Designing an antibody Fv against an IDEAL domain protein

The surface our antibody covers is a long loop and the neighbouring strands of an IDEAL domain-containing protein from Metabacillus fastidiosus, a mixture of hydrophobic and acidic side chains.

Here is the target: MSQNFIVMKPFAHQIDCFCPDSIHAELLTINKQDIIKMTNECKFVDNNGWYSLIIINDESSFYIANEDLDMYVKQEKIISVLDIELKINYLKFSINQSLDKHDKVSFLKFTKELNDLRVFNTILNTM

And here is the starting Fv: VH: EVQLVESGGGLVQPDGSLRLSCAVSGYSIINGLGHNWIRQTPGKGLEWVASVNSQGITYYNPSVKGRITISRDGSKNTFYLQMNSLRAEDTAVYYCAKTTVLYGSPTFTVWGQGTLVTVSS VL: DIQLTQSPSSLSASVGDRVTITCRASKSLISFDINYLNWYQQKPGRAPKLLIYAASRLKSGVPSRFSGSGSGTHFTLTISSLQPEDFATYYCQQVYSSSLTFGQGTKVEIK

Predicted starting complex, target first:
Amino acid sequence: MSQNFIVMKPFAHQIDCFCPDSIHAELLTINKQDIIKMTNECKFVDNNGWYSLIIINDESSFYIANEDLDMYVKQEKIISVLDIELKINYLKFSINQSLDKHDKVSFLKFTKELNDLRVFNTILNTM
Amino acid sequence: EVQLVESGGGLVQPDGSLRLSCAVSGYSIINGLGHNWIRQTPGKGLEWVASVNSQGITYYNPSVKGRITISRDGSKNTFYLQMNSLRAEDTAVYYCAKTTVLYGSPTFTVWGQGTLVTVSS
Amino acid sequence: DIQLTQSPSSLSASVGDRVTITCRASKSLISFDINYLNWYQQKPGRAPKLLIYAASRLKSGVPSRFSGSGSGTHFTLTISSLQPEDFATYYCQQVYSSSLTFGQGTKVEIK
């Protein structure tokens, strides 16, 4: 099964058009907590590389360049469901270690990071 | 729950003007995709009139060029159809509709109830 | 403008019948293996409802008795076993060009 992503920060994505007219060229606003589902449908586009068909919030679907997805992950705009779950587990472990070592700086850092992810708990529990 | 509601229809004289409104609830129109006006007559069926995309770029049916303007106001979450120099053939039920992209293709997935515009002498 | 011609303009059918409606475009609607043709259903006094997009893809919530086929300039909407709620007018729509057009409609009436 294809990977799913959760949107961490709002951004705008230019929907690519493979047609001659500009009416299909839309700028989609993608919001925090939106869910991006990858499908198994892919296309190779000469000079542009691989594209994947995605579904956003079970509503819109379109091809997105894999390079754009990779860039959004690198920019921390989106995170895979697996990676956010691993990050949460790591932060919980790190908080416990910080308490054992009496390391206040690390404790505050990791606690803040975990609190920033708390907003995604409902989505993760239902996926 | 996305809802579109048209208003502003009515009786108007030839060469008159009328502004239709489409009030949107359930999402912000500045975050949405295309917004559209489609009209319908018994003789011509469904006819696309005008569109405005997410970036504010407007598109018009050639049959209404120069007489009709689509616009939007994000602060009121409403988009409009300004109709000038009205003719008898502009008599129709006017629908507003929201674009959704499915499989990379634009579709009209949510429509209003329609508002009647009658142009008579 | 791209003209869409539907056939027939109207038909009468009984519950359980197989119904086929065609839509012909004056220009090919395919680009990058996507057919930019949609099908809508409209009942009296109601706004149109999307049934089929990209010529053959079924909109979520639409009964599986509806199907679309065709490519390029020739397209078909099929209802495999007509139900009482399917008596309506059906429109094809092209979204290949920025000047969107609809077919003239096909009215499906009870026999």

The prefixes H: and L: mark the binder's heavy and light chains, each numbered sequentially, while residues without a prefix belong to the target. Every structure and every effect on binding here comes from computation, with no experiment behind it. Each round edits the incumbent, the best design so far, and is compared with it.

1. We begin with H:T100Y in CDR-H3 and L:S97H in CDR-L3, and the predicted effect is negative. The threonine rests against E59, which the tyrosine only grazes, and the nearby salt bridge from H:K98 to E59 disappears. The histidine, like the serine, merely skims the loop around D21. The added bulk seems to buy little, and we keep the starting design.

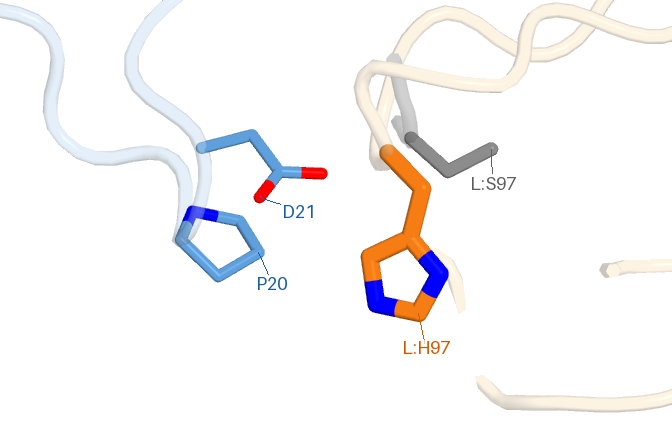
L:S97H beside target P20 and D21, with the old side chain gray, the new one orange and target residues blue. Dashes in these pictures mark polar contacts in a single prediction; the text goes by what most predictions agree on, which may be fewer bonds.

2. Next come L:F32N in CDR-L1 and L:V95T in CDR-L3, which leave predicted binding about level. Asparagine still lies against F18 and adds hydrogen bonds to its backbone and to K43, perhaps offsetting the missing ring. Threonine preserves the valine's backbone hydrogen bond to H24. The incumbent stays.

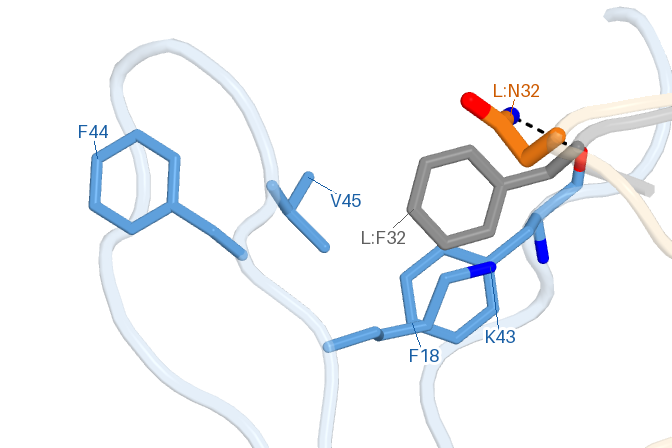
L:F32N with target F18, K43, F44 and V45.

3. With L:S31L alone, in CDR-L1, we get a poorer predicted binder. The serine hydrogen-bonds to the backbone of F18. Leucine touches F18, C19 and P20, but its side chain cannot make that bond, so a polar partner appears to be worth more here than hydrophobic contact.

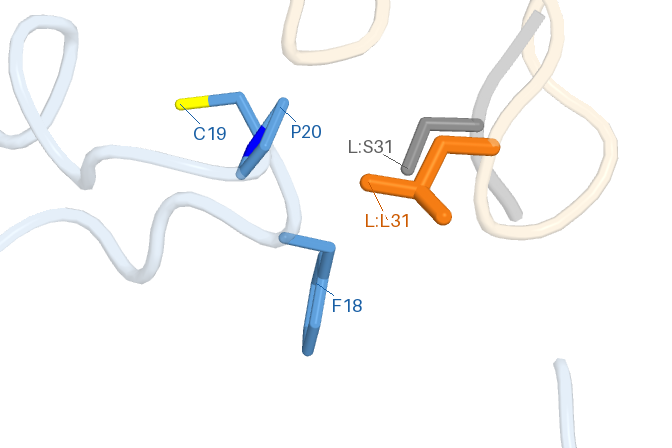
L:S31L with target F18, C19 and P20.

4. Pairing L:S31R with L:R57N in CDR-L2 is expected to reduce affinity. Arginine at L:31 retains the bond to the F18 backbone, but asparagine at L:57 gives up the salt bridge to E41. H:Y103 picks up a hydrogen bond to E41, apparently without compensating. The lost charge pair is a plausible cause, though the edits are not separated.

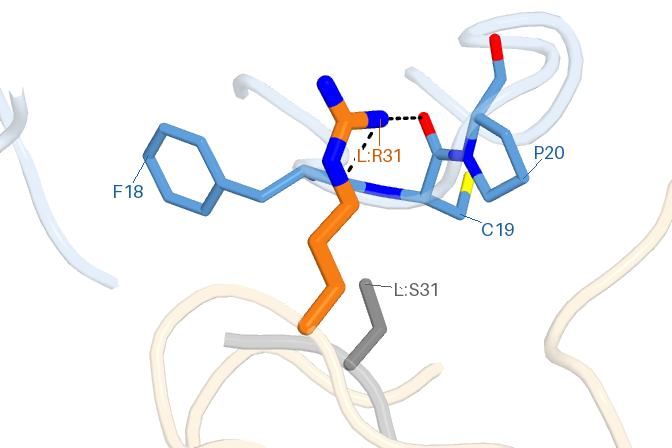
L:S31R with target F18, C19 and P20.

5. Now take L:F32L and L:Y36E, both in CDR-L1: the modelled interface deteriorates. Leucine maintains contact with F18 and also reaches K43 and V45. Glutamate, however, loses the tyrosine's contact with C19 and only brushes H24. Swapping a ring for a negative charge near this acidic loop may be the costlier change.

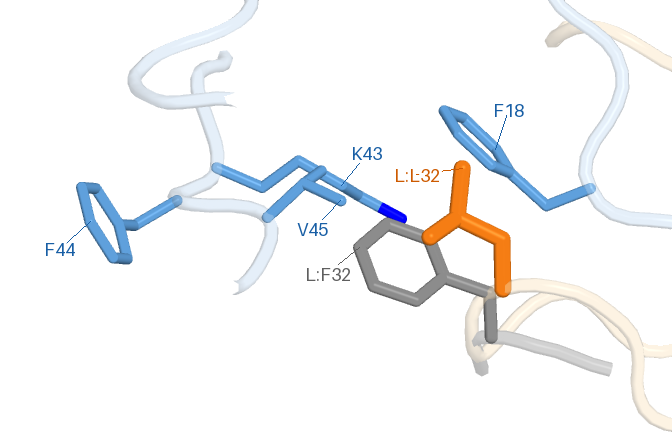
L:F32L with target F18, K43, F44 and V45.

6. The CDR-H3 edit H:G104I is expected to give a far weaker binder. The glycine pairs backbone to backbone with S61, on a target strand. With isoleucine, the complex cannot be modelled reliably, so we cannot read new contacts. Probably this close approach needs glycine's small size or its backbone freedom.

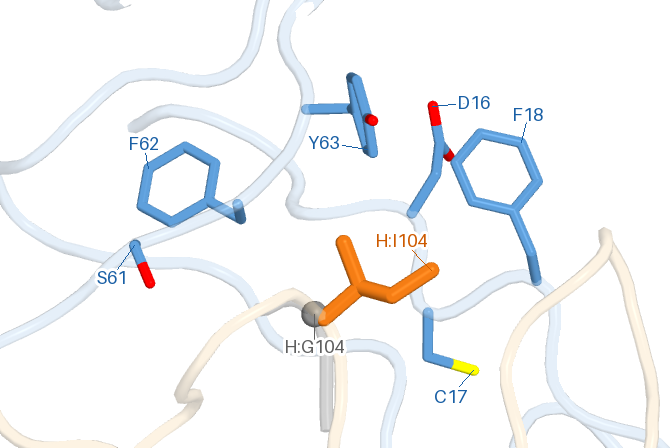
H:G104I with target D16, C17, F18, S61, F62 and Y63.

7. For H:Q55R in CDR-H2 together with H:Y103D in CDR-H3, the predicted effect is negative. Arginine trades the glutamine's contact with L27 for a hydrogen bond to Q14. Aspartate keeps the backbone bonds to S61 and adds a side-chain bond, but loses the tyrosine's contact with L53 and Y63. A carboxylate may sit poorly beside those hydrophobic residues, though either edit could be responsible.

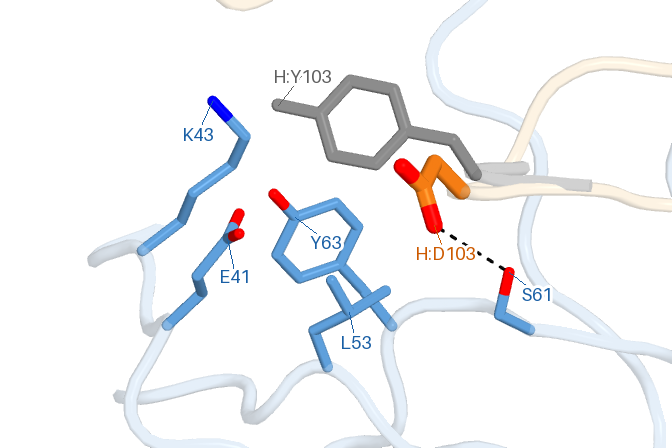
H:Y103D with target E41, K43, L53, S61 and Y63.

8. Combining L:Y36S in CDR-L1 with L:S97E in CDR-L3 yields a poorer predicted binder. Serine loses the tyrosine's hold on C19, and the glutamate hovers near D21, a like charge. Both rounds that remove L:Y36 fare worse, which suggests the ring is useful, although each includes a second edit.

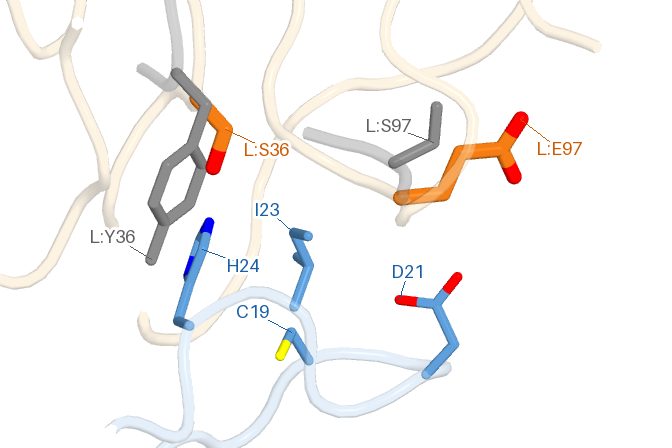
L:S97E and L:Y36S with target C19, D21, I23 and H24.

9. We try H:S54R in CDR-H2, and the modelled interface deteriorates sharply. The serine hydrogen-bonds to E26 through both backbone and side chain, and to the backbone of L27. The arginine variant has no trustworthy placement on the target. Opposite charge to E26 is apparently not enough, perhaps because only a short side chain fits.

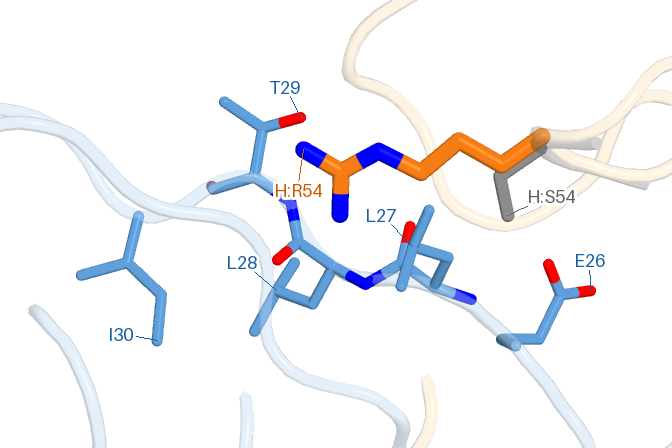
H:S54R, laid onto the earlier design's pose, with target E26, L27, L28, T29 and I30.

10. Within CDR-H3, H:Y103A and H:S105R together are expected to enhance affinity. Alanine sheds the contact with L53 and Y63 but retains the backbone bonds to S61. Where the serine makes no lasting contact, arginine lies along C19 and H24 and hydrogen-bonds to the backbones of C17 and F18. Nearby contacts rearrange, with L:F32 reaching Y63 and L:Y36 leaving C19. The arginine's reach looks helpful, but the credit belongs to the pair, and both enter the incumbent.

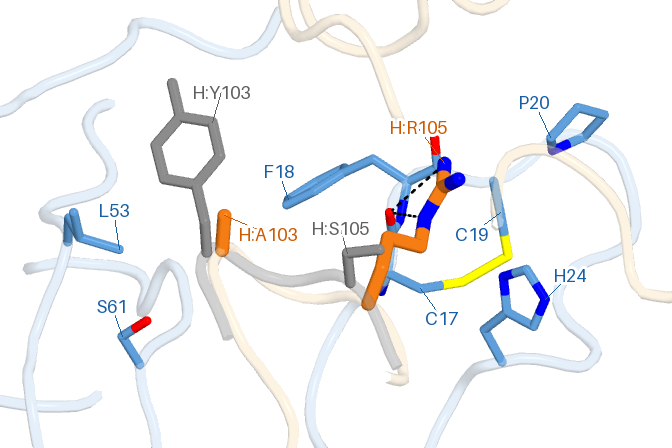
H:Y103A and H:S105R with target C17, F18, C19, P20, H24, L53 and S61.

11. Staying in that loop, H:A103V with H:P106I makes a better predicted binder. Valine holds the same backbone bonds to S61. Isoleucine extends the proline's contact with H24 to I23 and adds a backbone hydrogen bond to H24, possibly because it has the amide hydrogen that proline lacks. Framework residue H:W48 also meets I23. We carry both edits forward.

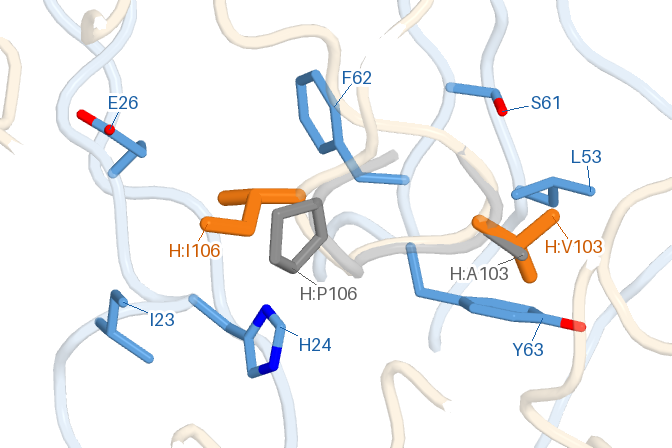
H:A103V and H:P106I with target I23, H24, E26, L53, S61, F62 and Y63.

12. Back in CDR-L1, L:F32G has essentially no predicted effect. By now the phenylalanine touches F18, K43, V45 and Y63, and glycine keeps none of this. The contacts do not explain the tie, but it cautions us that a well-connected residue can be dispensable. The incumbent retains L:F32.

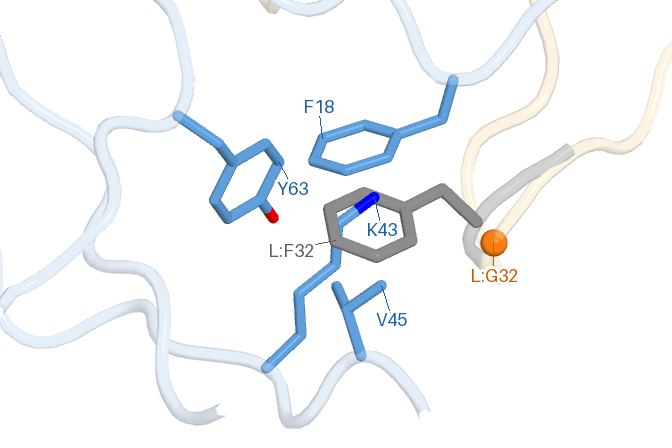
L:F32G with target F18, K43, V45 and Y63.

13. With L:S98G in CDR-L3, the modelled interface improves. The serine's side-chain bond to D21 and its contact with I23 go, while the glycine backbone bonds to both D21 and H24. H:W48 shifts from I23 to H24, H:Y59 from S22 to H24, and H:N53 bonds to the A25 backbone. Removing the side chain may let the target loop settle differently. This becomes the incumbent.

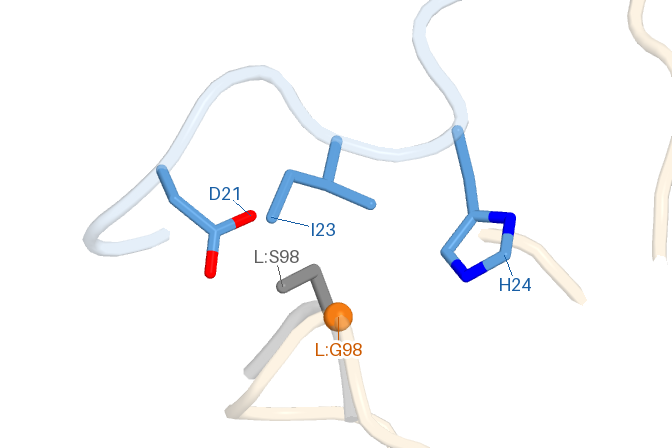
L:S98G with target D21, I23 and H24.

14. The variant carrying H:K98I in CDR-H3 and L:L100I in CDR-L3 is expected to be a weaker binder. At this stage, neither lysine nor isoleucine at H:98 engages the target. At L:100, leucine rests against H24, whereas isoleucine only grazes I23, and H:W48 and H:Y59 lose H24 too. Branching nearer the backbone may disturb that cluster, though an indirect effect of H:K98I remains possible. Neither edit is kept.

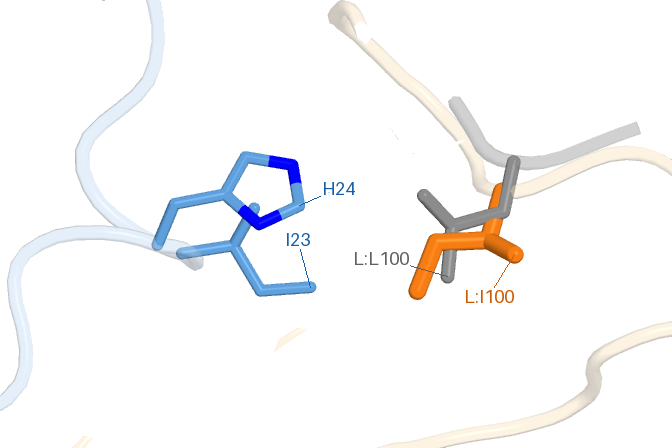
L:L100I with target I23 and H24.

15. Here H:R105S and H:I106P restore the starting residues in CDR-H3, and the predicted effect is strongly negative. In the incumbent, arginine lies against C17 and C19, forms a salt bridge with D21 and bonds to the I23 backbone; serine does none of this. Proline still touches H24, but H:W48 and H:Y59 lose it. The two positions matter as a pair, with their shares unresolved.

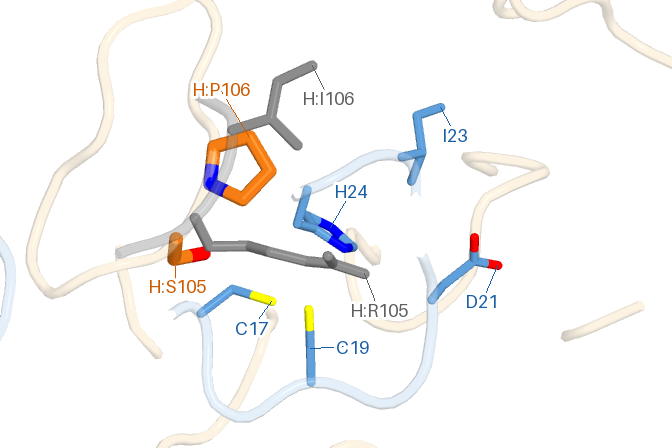
H:R105S and H:I106P with target C17, C19, D21, I23 and H24.

The best design is therefore that of round 13, carrying H:Y103V, H:S105R, H:P106I and L:S98G. It is a far better predicted binder than the start, with a confidently modelled interface.

Its sequence is: VH: EVQLVESGGGLVQPDGSLRLSCAVSGYSIINGLGHNWIRQTPGKGLEWVASVNSQGITYYNPSVKGRITISRDGSKNTFYLQMNSLRAEDTAVYYCAKTTVLVGRITFTVWGQGTLVTVSS VL: DIQLTQSPSSLSASVGDRVTITCRASKSLISFDINYLNWYQQKPGRAPKLLIYAASRLKSGVPSRFSGSGSGTHFTLTISSLQPEDFATYYCQQVYSGSLTFGQGTKVEIK

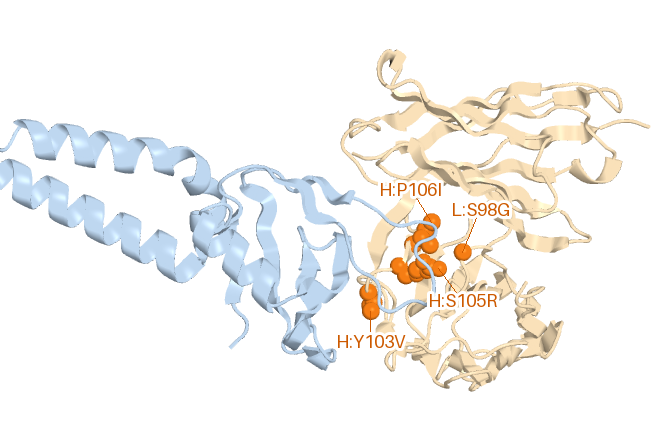
The whole final complex, with the target pale blue, the binder pale orange and side chains that differ from the start as orange spheres.

So what does this target want? The predictions favor backbone pairing with S61 through H:V101, H:V103 and H:G104, with glycine at H:104 and no requirement for a ring at H:103. They favor a small hydrogen-bonding serine at H:54, facing E26 and L27. Along the loop from C17 to H24, they favor a long, positive arginine at H:105 together with hydrophobic isoleucine at H:106, glycine at L:98, and a hydrogen-bond donor at L:31. On less direct evidence, they favor keeping aromatic L:Y36 by C19, L:L100 against H24 and L:R57 opposite E41, while L:32 tolerates very different side chains.

The modelled outcomes argue against bulk at H:54 or H:104 and against leucine at L:31. More tentatively, since those edits never come alone, they argue against adding acidic residues opposite this already acidic surface.